# Side-chain changes in an antibody Fv modelled against a DUF192 protein

The starting design was an antibody Fv that sat across strands, neighbouring loops and a helix of a DUF192 domain-containing protein from Actinomycetota. All structures and effects described here are predictions from a structural model, plausible but unverified by experiment.

Target sequence: MAWLLRDEKVLATLEVAETFRARSRGLLGRDTIEGAILLRPARQVHSFGMRFPIDVAFCTSALVVRRMVTLRPGRITRPSVRCRCVIEAEAGAFARWELRVGDQLEIQA

Starting design: VH: QVQLVQSGAEVKKPGASVKVSCKAFGYTFSLFYIHWVRQAPGQGLEWVGWILPEDGRTNYAQKFQGRVTMTRDTSISTAYMELSRLRSDDTAVYYCARSLEPYLPFDIWGQGTMVTVSS VL: DIQMTQSPSSVSASVGDRVTIACRASESIEKILNWYQQRPGKAPQLLIYAASFLESGVPSRFSGSGSGTDFTLTINSLQPEDFATYYCQQTKGSTKTFGGGTKLEIK

Predicted complex (target, then binder):
Amino acid sequence: MAWLLRDEKVLATLEVAETFRARSRGLLGRDTIEGAILLRPARQVHSFGMRFPIDVAFCTSALVVRRMVTLRPGRITRPSVRCRCVIEAEAGAFARWELRVGDQLEIQA
Amino acid sequence: QVQLVQSGAEVKKPGASVKVSCKAFGYTFSLFYIHWVRQAPGQGLEWVGWILPEDGRTNYAQKFQGRVTMTRDTSISTAYMELSRLRSDDTAVYYCARSLEPYLPFDIWGQGTMVTVSS
Amino acid sequence: DIQMTQSPSSVSASVGDRVTIACRASESIEKILNWYQQRPGKAPQLLIYAASFLESGVPSRFSGSGSGTDFTLTINSLQPEDFATYYCQQTKGSTKTFGGGTKLEIK
């Protein structure tokens, strides 16, 4: 387990999914999401099999936010070709964090 | 300056209800969870529940379910906790506190509201 | 609900001492543990969150450690202003629970 930060302040707990198996289990097989999940590498996500909406941020490899979307159940995003990872959280979390395109995020183990 | 300011002390009889207010200053009220925590005289801290002012969702400790109602008025940046069917063991200082997420710490606390329940 | 057991319930120590307070969870809470200081007649104040992160403005003589079920708060070089009661809190569960508190008295 890791921590997701902005400007040295913790925004959320962070589960990092970097292996093929961990990335495949990101959204799938979960009934709820608490904290944040980092999918790396990733440029596209889907919500098939989910029962609730999620907030999705597409980030560069340096964790700069490029695009954000709220993804309803049973949907798939278009690919974000300039992105290397994806951060997922419950719908509404990004608004609470006041997350914006251009924000520099950090991970701490 | 970020702060939470609570309503004044209350004295109630058993069986009555009390409604404590918590007004937020210096931050976007709707975006932070508001928790309620109580402390009986000489005792420790006991979590009562939280409300998310943005949408009004609540989560109550099981001990208080059926007796507590948490509400808010976002137009005046104020959260409320109402506790009904009061008993003498509900005598406590009631605090509000905020957190960015339910699993994150309570970084700002109100000054507390003493509620005394006695015959 | 996740129960939090805090020990000792009270401790007396001298200025300059190192004090360690323990907190145990009834099940794994990973690192989702906070520490608060409460001075007499005051609201609690956040000291440490995420088991080991120091809140802004908290003196560096305070530190936290632990993961899973066992956690400690350490105060190095105890100061007179550290007279207070200390609470741990887990926030991993849907119900947020506190330890019973440790009253620190300065000799």

Numbering is sequential along each chain. Binder residues carry VH or VL, and unprefixed residues belong to the target.

VH L31, VH Y33 and VH L100 covered the helical residues A95 to W97, where VH E101 formed a salt bridge with R96 and a hydrogen bond to W97. VH Y103 lay against A12, T13, E34 and G35. VL covered a largely nonpolar patch around M1, W3, L5 and V10.

## Trial 1: VL Y49F

The binder with VL Y49F was a far weaker predicted hit than the starting design. This framework tyrosine had rested against V10, and without its hydroxyl the Fv could not be placed reliably. Phenylalanine keeps the ring, so that packing contact alone did not explain the loss.

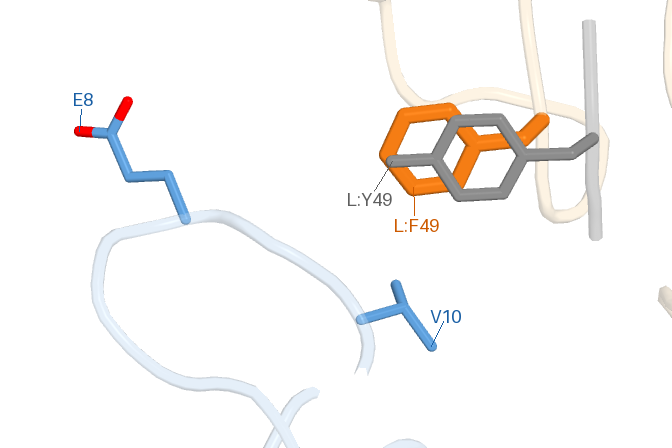
VL Y49F near target E8 and V10, with the old side chain gray, the new one orange and target residues blue. Here and below, any dashes link polar atoms that lie close in one sampled model; the description keeps to bonds found in a majority of the models.

## Trial 2: VL K92H

Introducing VL K92H gave a steep decline in predicted binding. The CDR-L3 lysine had only grazed E34, yet the variant had no dependable pose. Losing a positive charge near that carboxylate may have contributed.

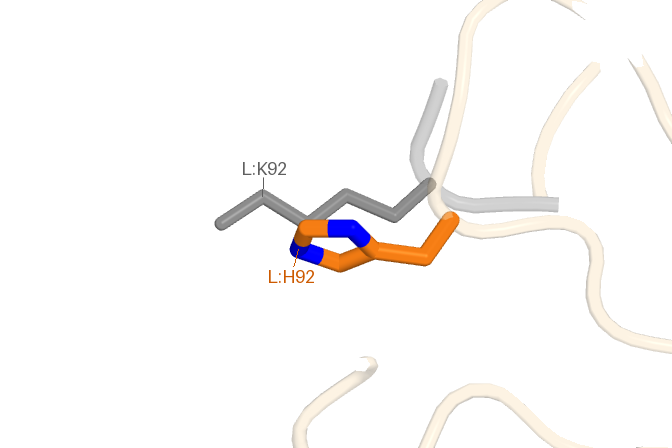
VL K92H, with no target residue near enough to draw.

## Trial 3: VH E54L

VH E54L was predicted to benefit binding and gave the new running best. The CDR-H2 glutamate had brushed R96, whereas leucine made no lasting target contact, leaving the gain unexplained.

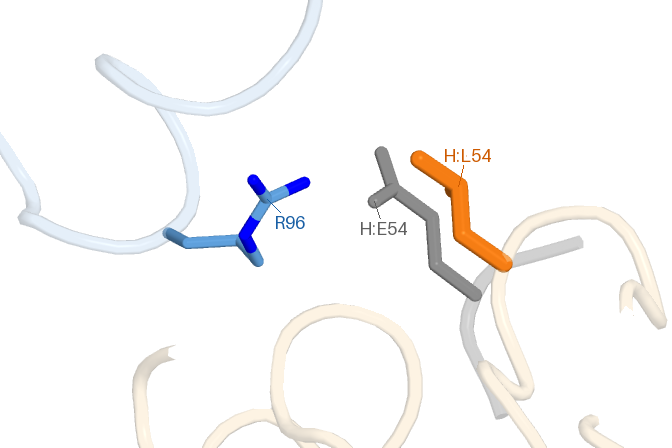
VH E54L beside target R96.

## Trial 4: VH E101Y

Computed binding after VH E101Y was far weaker, and the change was dropped. The CDR-H3 glutamate had paired with R96 and hydrogen-bonded to W97, despite lying near the like-charged E90. The variant's placement was uncertain, suggesting that this version of the binder relied on those polar contacts.

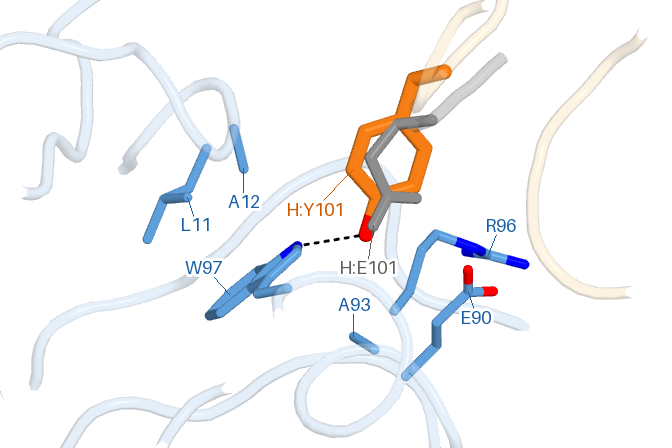
VH E101Y among target E90, R96 and W97.

## Trial 5: VH L100E

If VH L100E was introduced, binding was expected to stay about the same, so the running best stood. The CDR-H3 leucine had touched L11 and W97; glutamate lay against R96 and W97, with a backbone hydrogen bond to R96. Elsewhere, VH Y33 gained a hydrogen bond to E90, VL F53 met L5, and VH R57 no longer lay near the like-charged R96. These adjustments may have offset the lost L11 contact.

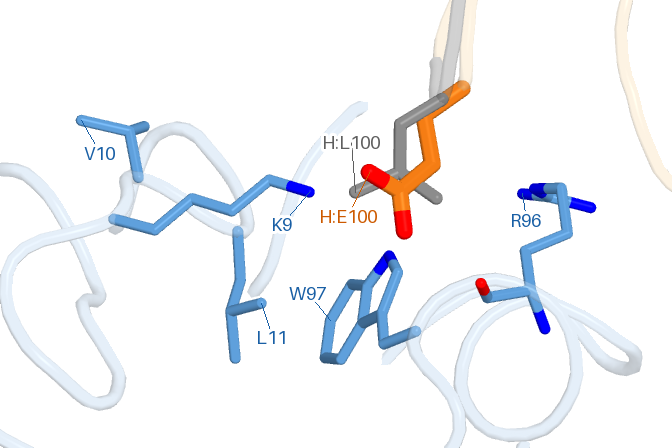
VH L100E with target L11, R96 and W97.

## Trial 6: VH F106Y and VL I32F/T95D

VH F106Y with VL I32F/T95D rendered the binder more potent in predicted binding, and all three changes were carried forward. In CDR-L1, VL F32 kept the isoleucine's contacts with M1 and T13 and added W3, a plausible aromatic partner. VH 106 in CDR-H3 and VL 95 in CDR-L3 made no persistent target contact before or after. The trial did not separate the three contributions.

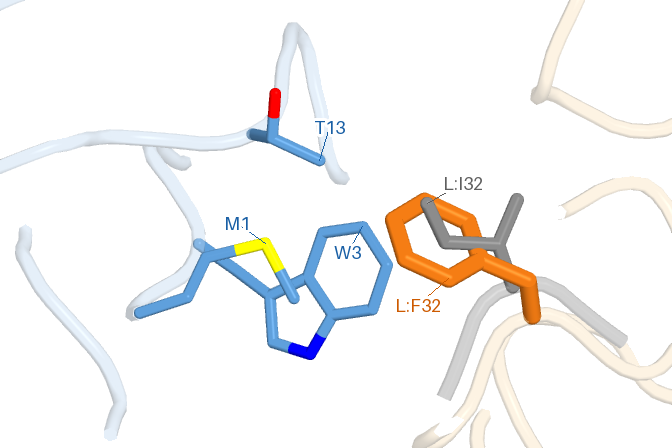
VL I32F with target M1, W3 and T13.

## Trial 7: VH F32M/P102Q/L104R

The binder with VH F32M/P102Q/L104R was a much weaker predicted hit than the running best and had no reliable pose. Of the replaced residues, only VH L104 in CDR-H3 had steadily touched the target, at V10. A charge beside that valine or a looser loop without proline could have been responsible, as could the CDR-H1 methionine.

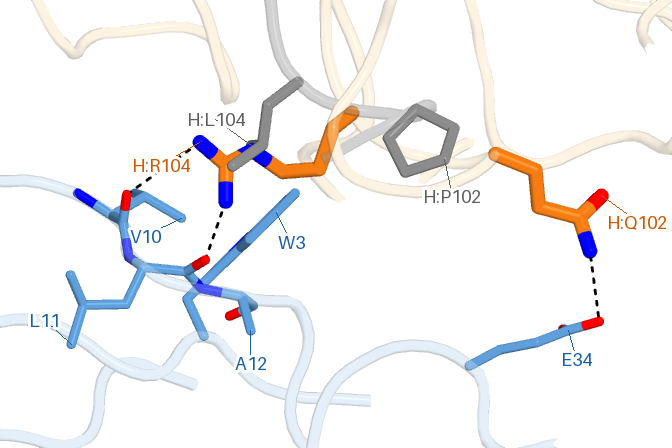
VH P102Q/L104R near target W3, V10 and E34.

## Trial 8: VH L100Q/E101N/L104F

Introducing VH L100Q/E101N/L104F brought a large decline in modelled binding, with no trustworthy placement. The changes put a polar group where leucine had met L11, R96 and W97, removed the charge paired with R96, and enlarged the residue against V10. Any of these could have contributed.

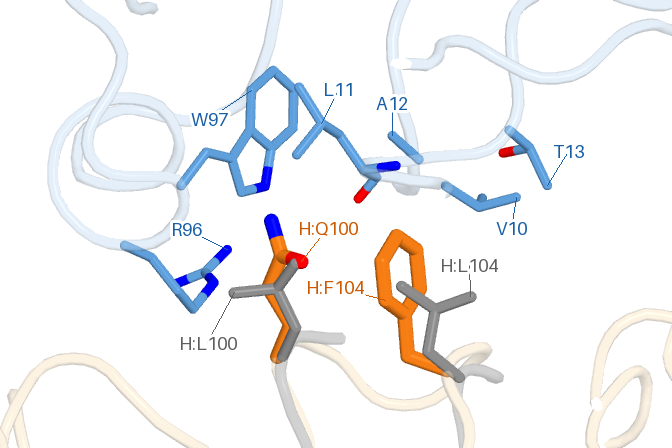
VH L100Q/L104F, laid onto the earlier design's pose, near target V10, L11, R96 and W97.

## Trial 9: VH E101Y

VH E101Y was now predicted to be roughly neutral for binding and was not kept. Tyrosine gave up the R96 salt bridge but removed the like-charge pairing with E90, lay against A12 and R96, and hydrogen-bonded to R96 and W97. New hydrogen bonds involving backbone linked VH L31 to R96 and VH Y103 to E34, while VH Y33 lost its packing with R96 and VH L100 with W97. The contrast with trial 4 suggested that the trial 6 changes had made the salt bridge easier to replace.

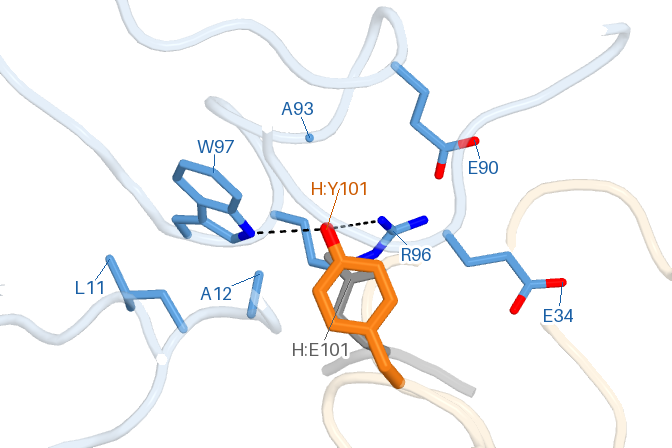
VH E101Y with target A12, E90, R96 and W97.

## Trial 10: VH L100E

Predicted binding after VH L100E was weaker this time, and leucine stayed. Glutamate kept the packing and backbone hydrogen bond with R96 and gained a salt bridge with K9, but lost L11 and W97. The ion pair apparently did not repay the lost nonpolar contact. In trial 5, glutamate had retained W97.

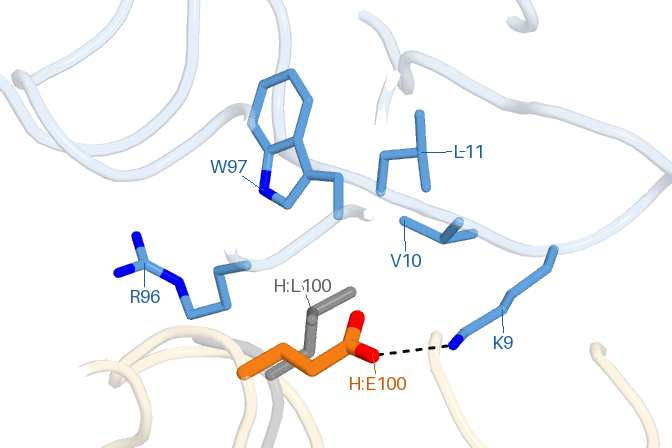
VH L100E with target K9, L11, R96 and W97.

## Trial 11: VH L52E/L100Y and VL E30F

If VH L52E/L100Y and VL E30F were introduced, binding was expected to weaken sharply. No clear pose emerged. VH L52 in CDR-H2 and VL E30 in CDR-L1 had only skimmed R96 and M1, respectively. Crowding by tyrosine at the well-packed VH 100 was one possible cause, though it was not tested alone.

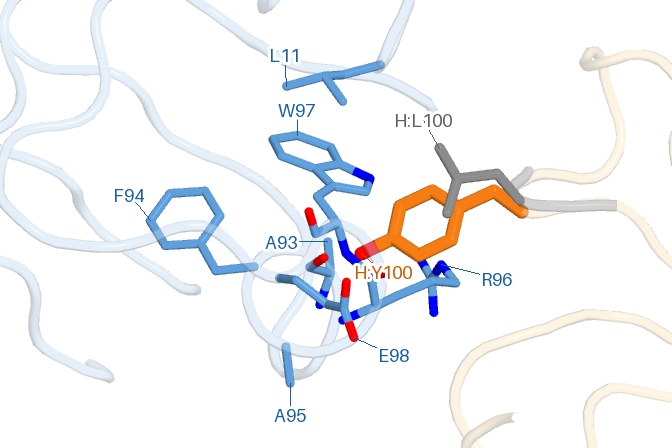
VH L100Y, laid onto the earlier design's pose, near target L11, R96 and W97.

## Trial 12: VH F32L

VH F32L made the binder more potent in predicted binding and joined the running best. The CDR-H1 phenylalanine had made no stable target contact, whereas leucine settled against R96, which VH L31 relinquished. The smaller side chain may have fitted better along the arginine's aliphatic stem.

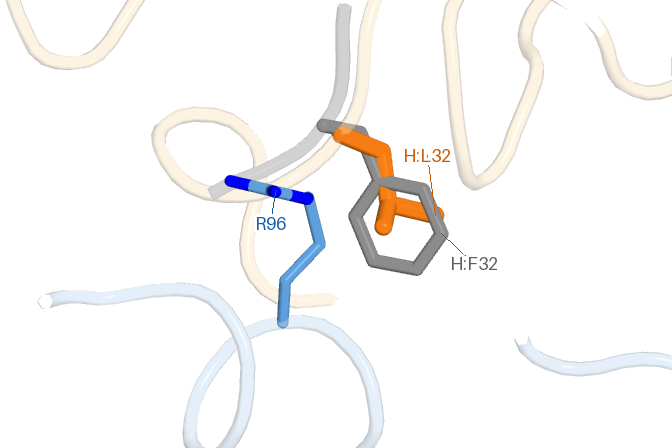
VH F32L beside target R96.

## Trial 13: VH L104I

The binder with VH L104I was a far weaker predicted hit than the running best. Isoleucine still touched V10, but VH L100 lost its packing with R96 and VH Y103 its hydrogen bond to the T13 backbone. Branching nearer the main chain may have shifted CDR-H3.

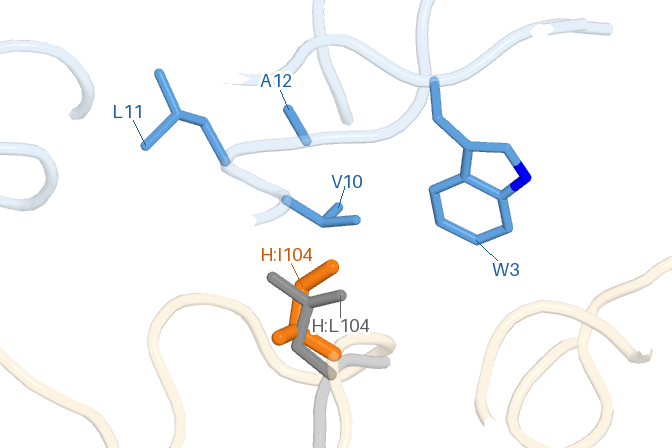
VH L104I with target W3, V10, L11 and A12.

## Trial 14: VL K31F

Introducing VL K31F gave no clear shift in computed binding, and lysine was retained. This CDR-L1 lysine had lightly touched M1, W3 and A109, and phenylalanine only grazed M1 and W3. The position seemed too peripheral for a ring to help.

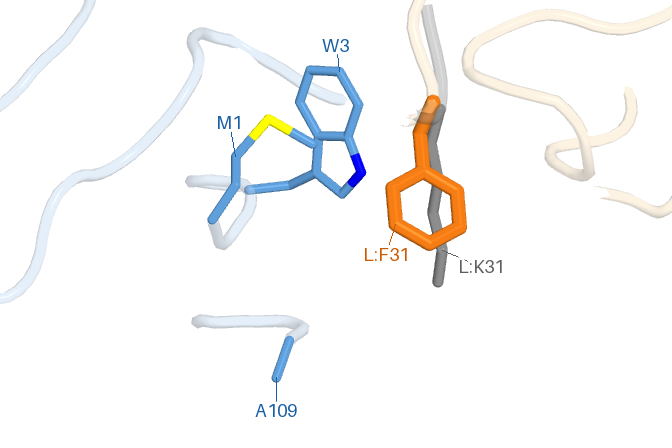
VL K31F near target M1, W3 and A109.

## Trial 15: VL F32A

VL F32A was predicted to be detrimental to binding relative to the running best. The ring had covered M1, W3 and T13, whereas alanine scarcely reached W3. VL F53 also lost W3, VH Y103 lost its T13 hydrogen bond, and VH R57 came near the like-charged R96. Bulk here appeared to support neighbouring contacts as well as its own.

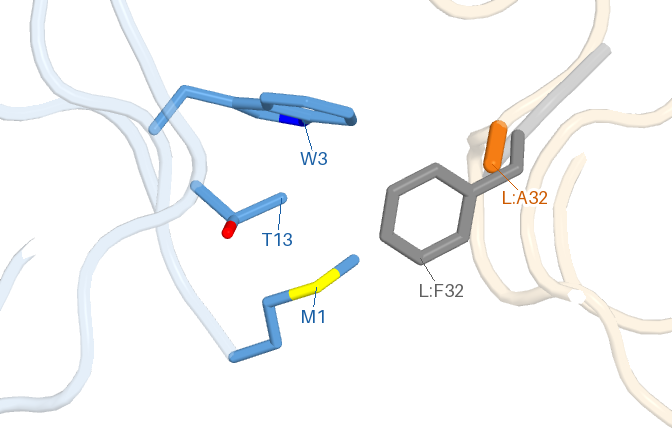
VL F32A with target M1, W3 and T13.

## Trial 16: VH Y103T

Modelled binding after VH Y103T was far weaker, and the pose became uncertain. The CDR-H3 tyrosine had spanned A12, T13, E34 and G35 and hydrogen-bonded to the T13 backbone. Threonine also has a hydroxyl but was probably too short to bridge strand and loop.

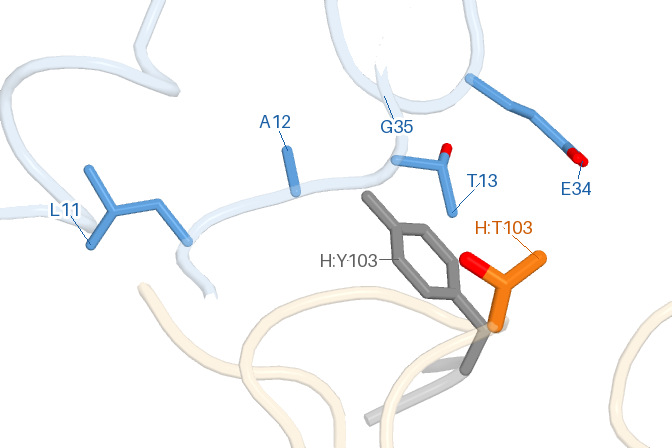
VH Y103T with target A12, T13, E34 and G35.

## The design with VH F32L/E54L/F106Y and VL I32F/T95D

The overall best design combined the changes from trials 3, 6 and 12. It was predicted to bind far better than the start, with a confidently modelled interface.

Final design: VH: QVQLVQSGAEVKKPGASVKVSCKAFGYTFSLLYIHWVRQAPGQGLEWVGWILPLDGRTNYAQKFQGRVTMTRDTSISTAYMELSRLRSDDTAVYYCARSLEPYLPYDIWGQGTMVTVSS VL: DIQMTQSPSSVSASVGDRVTIACRASESIEKFLNWYQQRPGKAPQLLIYAASFLESGVPSRFSGSGSGTDFTLTINSLQPEDFATYYCQQTKGSDKTFGGGTKLEIK

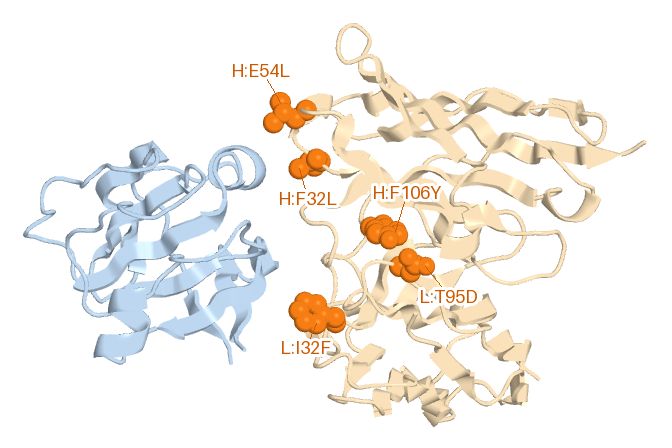
The whole final complex, with the target pale blue, the binder pale orange and side chains that differ from the start as orange spheres.

## What the predictions favored

CDR-H3 carried the centre of the interface. The predictions favored leucine at VH 100 against L11, R96 and W97, tyrosine at VH 103 between T13 and E34, and leucine at VH 104 against V10. VH 101 suited a polar partner for R96 and W97: glutamate served throughout, while tyrosine matched it only in an improved background. Nearby, leucine at VH 32 met R96, and VH R57 formed a salt bridge with E90 in the final design.

In VL, the predictions favored aromatic bulk at position 32 over M1, W3 and T13, and tyrosine at position 49, which hydrogen-bonded to the V10 backbone in the final design. Leucine at VH 54 and lysine at VL 92 were preferred to the alternatives tried, despite little direct contact.

The predictions argued against shrinking VH Y103 or VL F32, trading the nonpolar contacts of VH L100 for a charge, or assuming that conservative changes such as VL Y49F and VH L104I are safe.